Scientist: The target is a DUF2922 domain-containing protein from Bacillales.

Target sequence: MNKTLELVFITEEGKNASLTVDNPLEPVDPAAVQAAMQVVIDENLFISPSGALTGIKSARVVSRGVEAVELGV

Starting nanobody, numbered sequentially along the chain: QVQLVESGGGLVQPGGSLRLSCAASGRGSPIENFIEMAWFRQAPGQGLEAVATISRYPGLKYYADSVKGRFTISRDNSKNTLYLQMNSLRAEDTAVYYCAARVTRSNYFDYWGQGTLVTVSS

In silico complex, binder last:
């Protein structure tokens, strides 16, 4: 199952920056995610089209499952 | 001083694919040390648009809405090269594509390539 960690930051312009990390380490630890997001902000490790990241808004893990339907053909 | 050189542009039919490469060279050029790298594009008569960005830590990726699901940014530190895989190309993807790198913690991309032209036309 492929998983993506979606992270939403607040930018200098007050807009949301929705960013992703592919194949996050499992299990996803909420405290570790929050700490990593804060490091990105504090160290200015990413700049969005709407400016530098200034705040944390949300995080979620998105996964997609596929289950085959067997056909008798 | 870092030099960025794009390649892989060209003429392609709608629905086709291209892979752009951006090779870094010069003093201070190991891309594993860059904070962030990006692809920008500029279509005729249009402003500069950020297409895709990747950060060194923790590998954060951004895609413009117009390219999500069709384009993939990646890098290969062993080849010192940034890539943009462009699939399902459309006429509106026609533009000069620029590679850019941010090497300091400023809010500015420090180095830019000269651009490579992508034309999507039947």
């Amino acid at each position: 199952m492929n998983k993506t960690l979606e992270l939403v930051f607040i930018t200098e312009e007050g807009k949301n920056a929705s960013l992703t990390v592919d194949n996050p380490l499992e299990p996803v630890d909420p405290a570790a995610v929050q700490a990593a997001m804060q490091v990105v902000i504090d160290e200015n490790l990413f700049i969005s089209p709407s400016g530098a990241l200034t705040g944390i808004k949300s995080a979620r893990v998105v996964s997609r499952g596929v289950e085959a339907v067997e056909l008798g053909v | 001083q870092v030099q960025l050189v794009e390649s892989g542009g060209g003429l392609v039919q709608p629905g086709g694919s291209l892979r752009l490469s951006c090779a870094a060279s010069g003093r201070g050029s190991p891309i594993e040390n860059f904070i962030e790298m990006a692809w920008f594009r500029q279509a005729p008569g249009q402003g500069l648009e950020a297409v895709a960005t990747i950060s060194r830590y923790p590998g954060l990726k951004y895609y413009a809405d117009s390219v999500k699901g069709r384009f993939t940014i990646s890098r290969d530190n062993s080849k010192n090269t940034l890539y943009l895989q462009m699939n399902s190309l459309r006429a509106e993807d026609t533009a000069v594509y620029y590679c850019a790198a941010r090497v300091t913690r400023s809010n500015y991309f420090d180095y830019w390539g000269q651009g490579t032209l992508v034309t999507v036309s039947s």

Colleague: The structures and binding effects, however plausible, are computed rather than measured.

Scientist: The binder's Glu36 lies against target Phe46 and hydrogen-bonds to the backbone of target Ile47. What does p.Glu36Leu do?

Colleague: Predicted affinity decreases sharply, and no reliable binding arrangement emerges. Leucine's side chain cannot make that hydrogen bond, which probably anchors the binder. The starting design remains the incumbent.

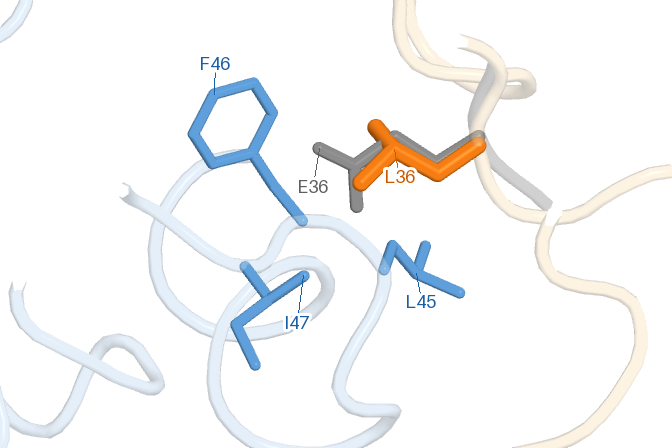
The p.Glu36Leu variant is laid onto the earlier pose, with the old side chain gray, the new one orange, and target Leu45, Phe46 and Ile47 blue. These views use one predicted model apiece and draw its polar contacts as dashes; some don't hold up in repeat predictions, and the text doesn't count them.

Scientist: In the binder's CDR2, Tyr57 rests on target Val39 and Leu45. What about p.Tyr57Ile?

Colleague: The modelled interaction is essentially unchanged, so the incumbent stays. Isoleucine keeps the contact with target Leu45, which may be enough here.

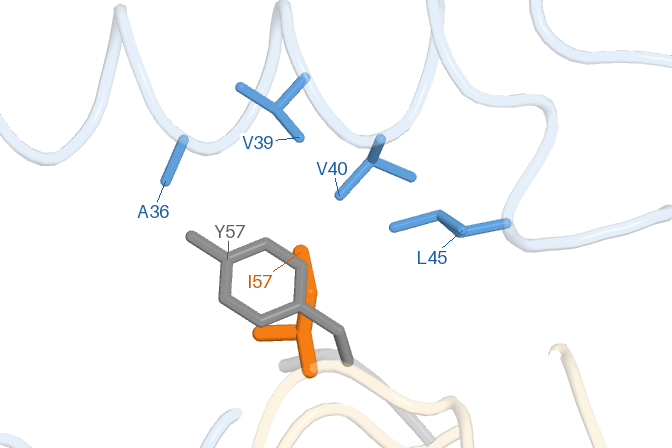
The p.Tyr57Ile substitution is shown with target Ala36, Val39, Val40 and Leu45.

Scientist: Binder Ser55 only grazes target Leu45 and Phe46. How does p.Ser55Phe fare?

Colleague: It underperforms in silico and cannot be placed with confidence. A rigid aromatic ring may be too bulky for the space.

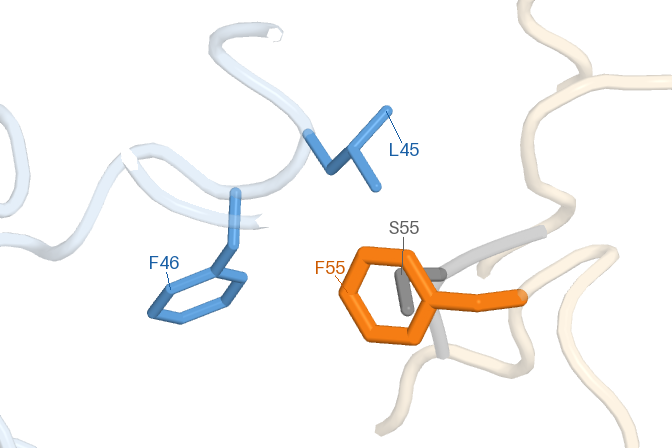
Target Leu45 and Phe46 appear beside p.Ser55Phe.

Scientist: And p.Phe109Leu, at a CDR3 position with no consistent target contact?

Colleague: That design is predicted to bind more weakly, and its placement is uncertain. The contacts don't explain the loss, though the ring might support the loop's shape.

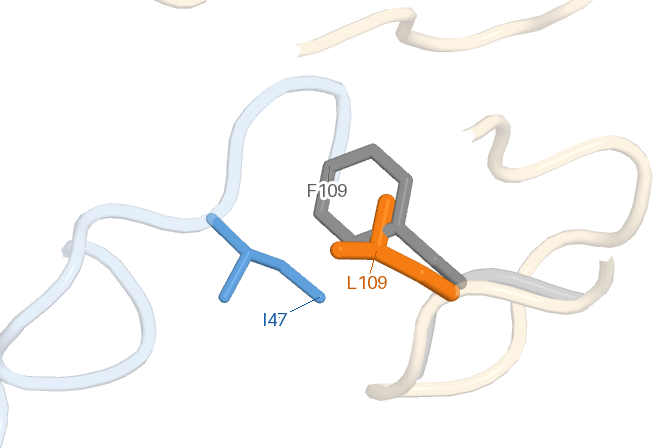
The p.Phe109Leu substitution is shown with target Ile47.

Scientist: Back at binder Ser55, with its light touch on target Leu45 and Phe46, what does p.Ser55Leu give?

Colleague: Predicted affinity increases, and this becomes the incumbent. Leucine nestles against target Leu19, Leu45 and Phe46, although binder Asn107 loses its contact with target Ile47. It probably fills a hydrophobic space that serine leaves open.

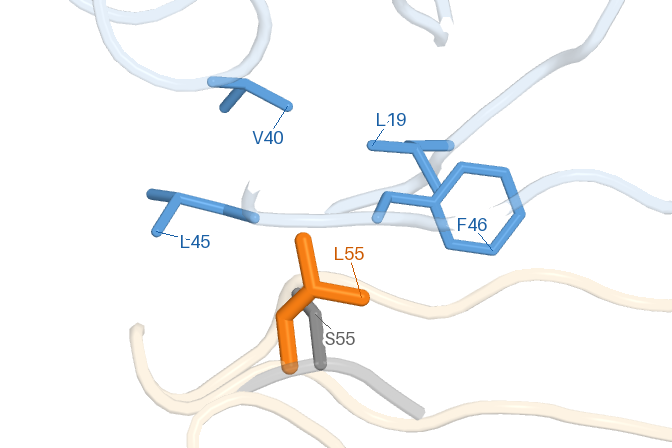
Target Leu19, Val40, Leu45 and Phe46 are drawn around p.Ser55Leu.

Scientist: With that leucine against target Leu19, Leu45 and Phe46, what follows from p.Leu55Asp?

Colleague: The modelled interaction gets much weaker, with no dependable pose. Burying a negative charge among nonpolar side chains is likely to be costly.

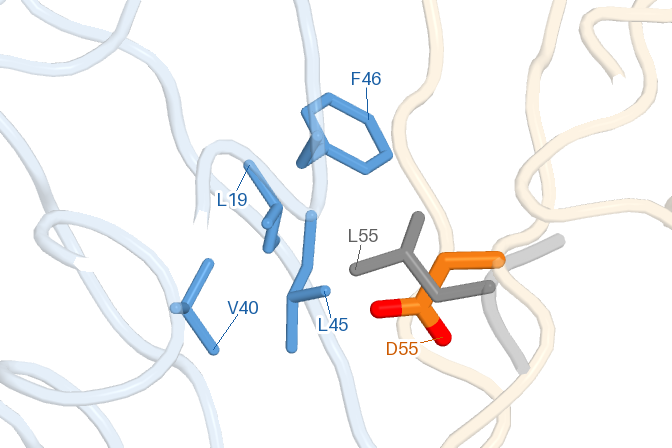
The p.Leu55Asp substitution appears with target Leu19, Val40, Leu45 and Phe46.

Scientist: In this incumbent, binder Tyr57 no longer touches the target consistently. Does p.Tyr57Phe matter?

Colleague: Predicted affinity holds about level, and the substitution is not kept. Phenylalanine just brushes target Leu45, and the hydroxyl seems dispensable.

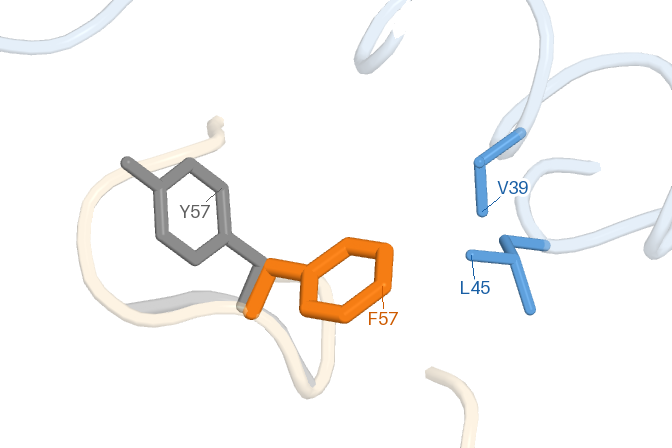
Target Val39 and Leu45 are shown near p.Tyr57Phe.

Scientist: Met37 in CDR1 also lacks a stable target contact. What about p.Met37Leu?

Colleague: It performs much like the incumbent in silico, so methionine stays. Leucine doesn't engage the target either, which may be why.

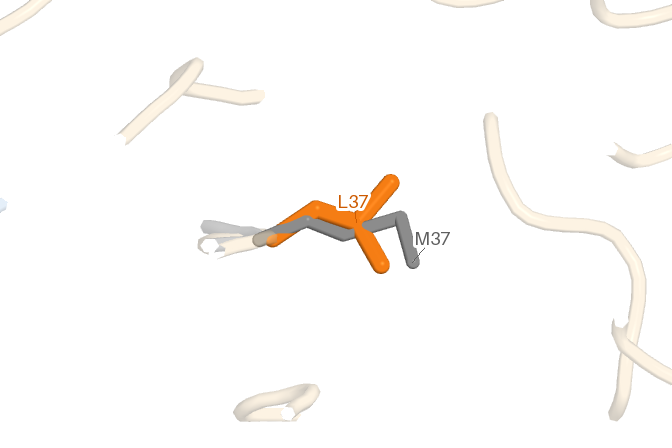
The p.Met37Leu substitution has no target residue near enough to draw.

Scientist: Consider p.Tyr57Phe/p.Ser106Ala. Binder Tyr57 has no stable contact, while Ser106 in CDR3 skims target Asn44 and Ile47.

Colleague: The pair is predicted to bind more tightly, and both are carried forward. Binder Phe57 now lies against target Val39, Val40 and Leu45, while Ala106 grazes target Ile47. Since p.Tyr57Phe alone is neutral, the alanine seems to matter, but whether it acts alone or together with the ring is unresolved.

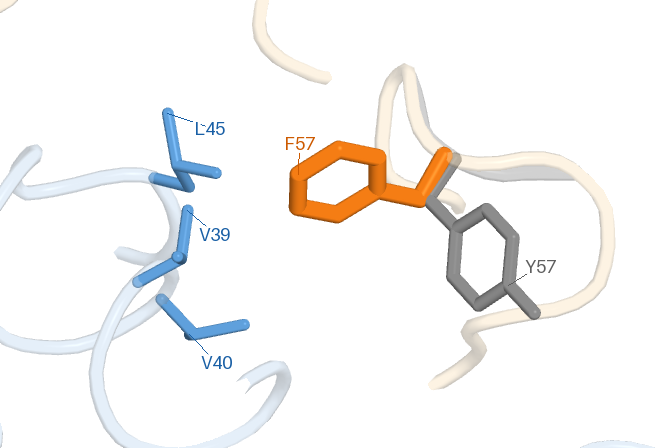
The p.Tyr57Phe substitution is drawn with target Val39, Val40 and Leu45.

Scientist: Binder Leu60 lightly touches target Leu7, Leu19, Thr20 and Val40, and binder Tyr62 rests on target Phe46 and Pro49. How does p.Leu60His/p.Tyr62Phe compare?

Colleague: It underperforms badly in silico and yields no trustworthy complex. Histidine may be too polar for that surface, or the tyrosine hydroxyl may matter; this design cannot separate the two.

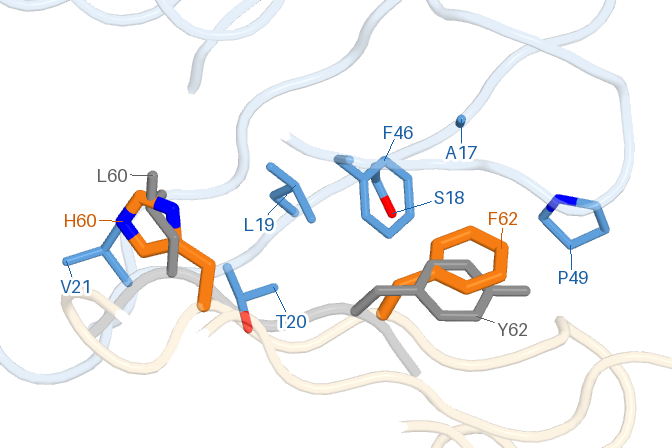
The p.Leu60His/p.Tyr62Phe pair appears with target Ala17, Ser18, Leu19, Thr20, Val21, Phe46 and Pro49.

Scientist: Binder Glu36 still meets target Phe46 and bonds to the backbone of target Ile47. What happens with p.Glu36Tyr?

Colleague: There is a large decrease in predicted affinity, and the pose is unresolved. As with leucine, the likely cause is losing a carboxylate well placed to accept the backbone hydrogen bond.

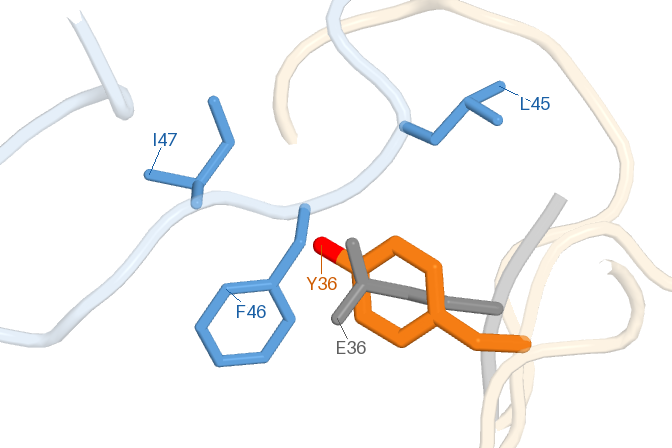
Target Leu45, Phe46 and Ile47 are shown around p.Glu36Tyr.

Scientist: Ile35 in CDR1 contacts target Leu45, and Asn107 in CDR3 hydrogen-bonds to target Asn44. What does p.Ile35Phe/p.Asn107Tyr do?

Colleague: The modelled interaction gets far weaker. Binder Phe35 still meets target Leu45, but Tyr107 trades the hydrogen bond for contact with target Ile47 and Ala52. Binder Phe109 loses the contact it has with target Ile47 in the incumbent, while binder Lys61 gains a salt bridge to target Asp22. A disturbed CDR3 is plausible, though either substitution could be responsible.

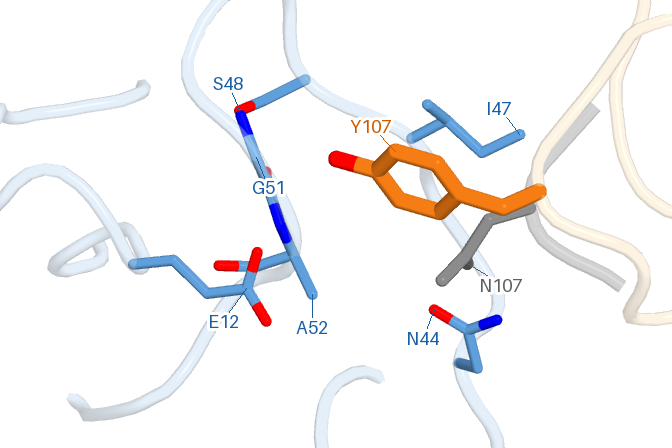
The p.Asn107Tyr substitution is shown with target Glu12, Asn44, Ile47, Ser48, Gly51 and Ala52.

Scientist: Binder Lys61 pairs backbone to backbone with target Thr20. Binder Arg105 lies along target Glu43, forms a salt bridge with it, and bonds through its own backbone to target Asn44. What about p.Lys61Trp/p.Arg105His?

Colleague: That design is predicted to bind much more weakly, with no convincing placement. Histidine probably cannot maintain the salt bridge, and tryptophan might disturb the backbone pairing, but their shares are unknown.

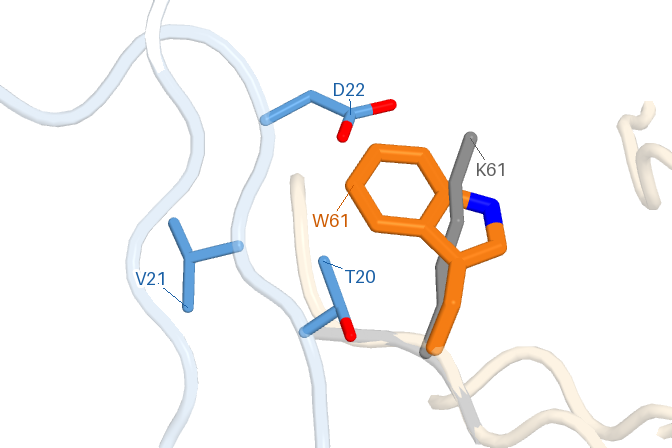
Target Thr20, Val21 and Asp22 appear beside p.Lys61Trp.

Scientist: Take p.Leu55Ala/p.Phe57Pro. Binder Leu55 sits against target Leu45 and Phe46, and binder Phe57 against target Val39, Val40 and Leu45.

Colleague: Predicted affinity decreases steeply. Both new residues merely brush target Leu45. Binder Phe109 leaves target Ile47, and binder Lys61 gains the salt bridge to target Asp22. Lost hydrophobic packing is the likely cause, and proline may also distort the loop.

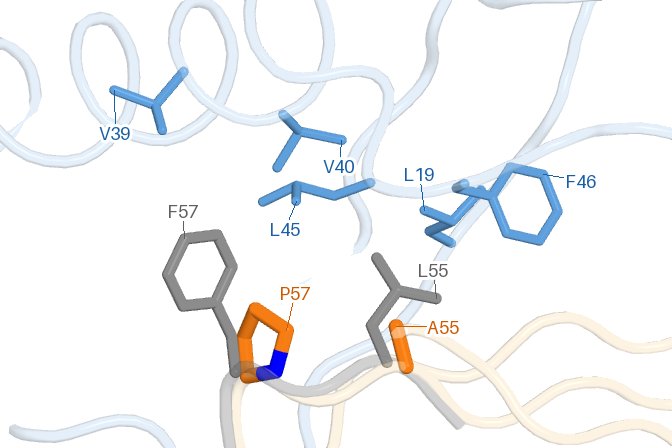
The p.Leu55Ala/p.Phe57Pro pair is drawn with target Leu19, Val39, Val40, Leu45 and Phe46.

Scientist: Binder Ile35 and Leu55 both touch target Leu45, and the latter also meets target Phe46. How does p.Ile35Phe/p.Leu55Tyr fare?

Colleague: It underperforms by a wide margin in silico, and its pose is unreliable. Two added rings may crowd the same patch, though neither is tested alone.

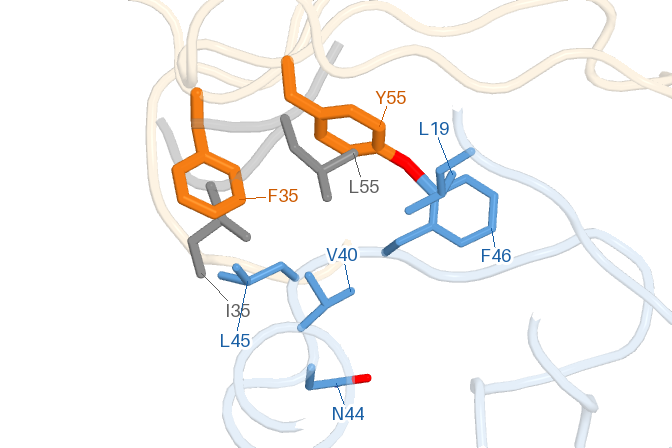
Target Leu19, Val40, Asn44, Leu45 and Phe46 are shown with p.Ile35Phe/p.Leu55Tyr.

Scientist: What about p.Leu55Ala by itself, replacing the leucine that meets target Leu45 and Phe46?

Colleague: The modelled interaction gets much weaker. Alanine only skims target Leu45, although binder Leu60 gains contact with target Val40 and binder Lys61 forms the salt bridge to target Asp22. Shortening this side chain is enough for a large loss, probably because it leaves a hydrophobic gap.

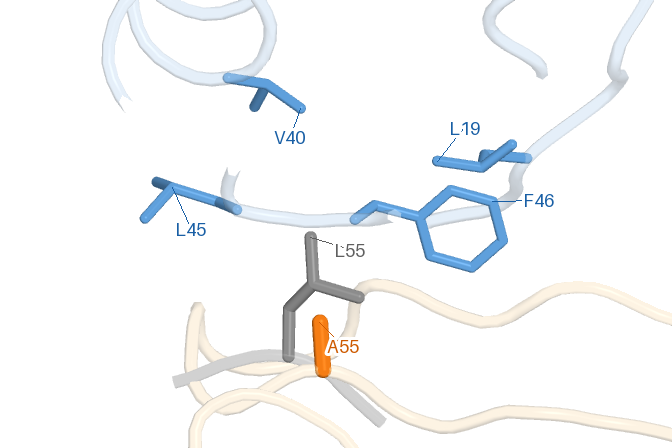
The p.Leu55Ala substitution appears with target Leu19, Val40, Leu45 and Phe46.

Scientist: And p.Leu55Gly, at that same contact with target Leu45 and Phe46?

Colleague: Predicted affinity decreases, so leucine stays. Glycine makes only glancing contact with target Phe46, and binder Lys61 again pairs with target Asp22. Lost packing probably contributes, but the contacts don't explain why glycine costs less than alanine.

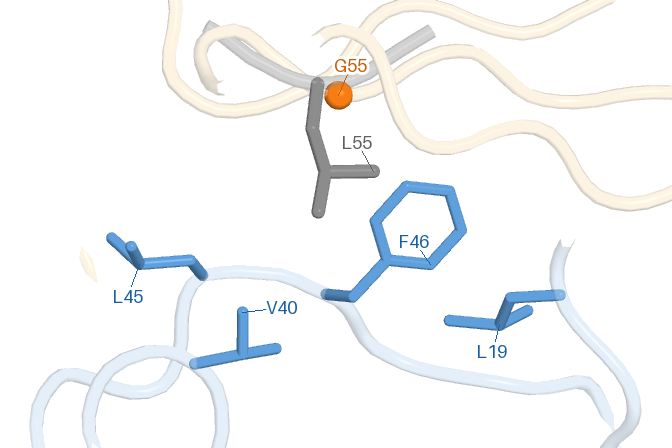
Target Leu19, Val40, Leu45 and Phe46 are drawn around p.Leu55Gly.

Scientist: Pro58 in CDR2 makes no lasting target contact. What does p.Pro58Gly do?

Colleague: It greatly outperforms the incumbent in silico and replaces it. Glycine itself just grazes target Val21, but binder Phe57 now reaches target Ala36, and binder Leu60 settles against target Leu7. A freer backbone probably lets these neighbours fit more closely.

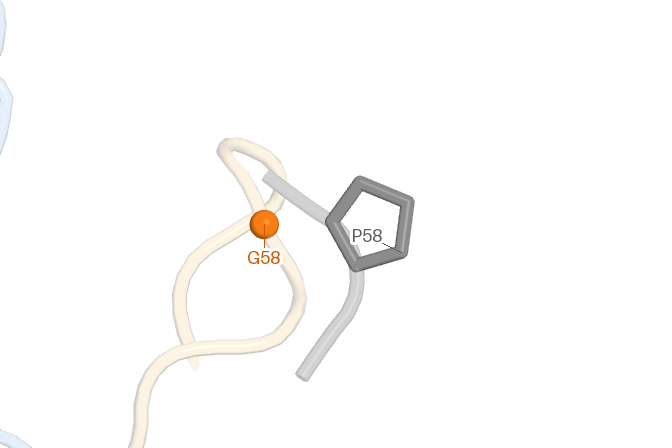
The p.Pro58Gly substitution is shown with no target residue close enough to draw.

Scientist: Binder Phe57 now covers target Ala36, Val39, Val40 and Leu45. What is the effect of p.Phe57Asn?

Colleague: The design is predicted to bind far more weakly and is not kept. Asparagine retains only the contact with target Leu45. A short polar amide seems a poor match for the nonpolar face of the target's helix.

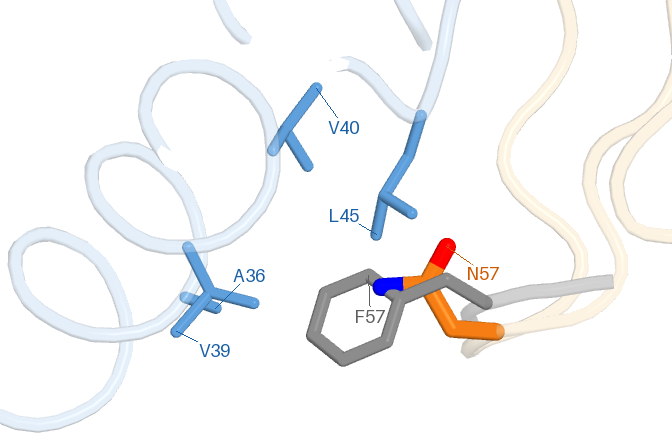
Target Ala36, Val39, Val40 and Leu45 appear with p.Phe57Asn.

Scientist: Which design comes out best overall?

Colleague: The one carrying p.Ser55Leu/p.Tyr57Phe/p.Pro58Gly/p.Ser106Ala. It is predicted to bind far more tightly than the starting nanobody, and its interface is modelled with confidence.

Final sequence: QVQLVESGGGLVQPGGSLRLSCAASGRGSPIENFIEMAWFRQAPGQGLEAVATILRFGGLKYYADSVKGRFTISRDNSKNTLYLQMNSLRAEDTAVYYCAARVTRANYFDYWGQGTLVTVSS

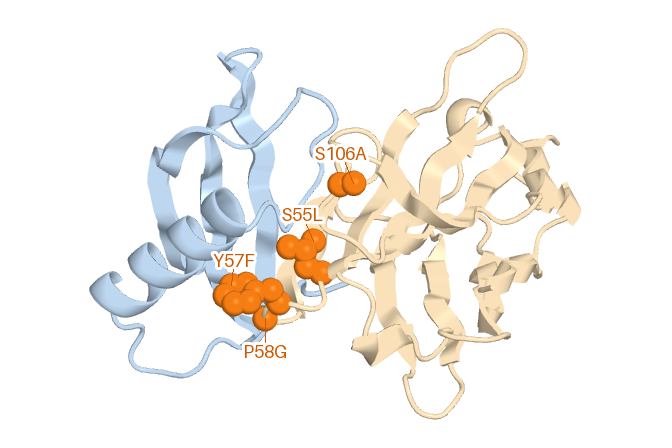
The whole final complex shows the target in pale blue and the binder in pale orange, with side chains that differ from the start as orange spheres.

Scientist: So what does this target want from a binder?

Colleague: The predictions favor well-fitted hydrophobic side chains around target Leu45 and Phe46. Leucine is the best of the residues tried at binder position 55, with binder Ile35, Thr53 and Tyr62 sharing that patch. Binder Phe57 covers target Ala36, Val39 and Val40 on the helix, and binder Leu60 meets target Leu7, Leu19 and Val21 on the strands. Glycine at binder position 58 appears to help both settle.

They also favor keeping the polar anchors, most clearly binder Glu36 bonded to the backbone of target Ile47. In CDR3, Arg102 bonds to the backbone of target Asn44 and Leu45, Arg105 pairs with target Glu43, and Asn107 bonds to target Asn44, while binder Lys61 pairs through its backbone with target Thr20. The separate worth of these is untested. Binder Phe109, which ends up against target Ile47, is also worth keeping.

The predictions argue against tiny, acidic or aromatic residues at binder position 55, a short polar residue at 57, and leucine or tyrosine at 36. A salt bridge to target Asp22 rescues none of the designs that gain it, so the hydrophobic fit and the backbone anchor come first.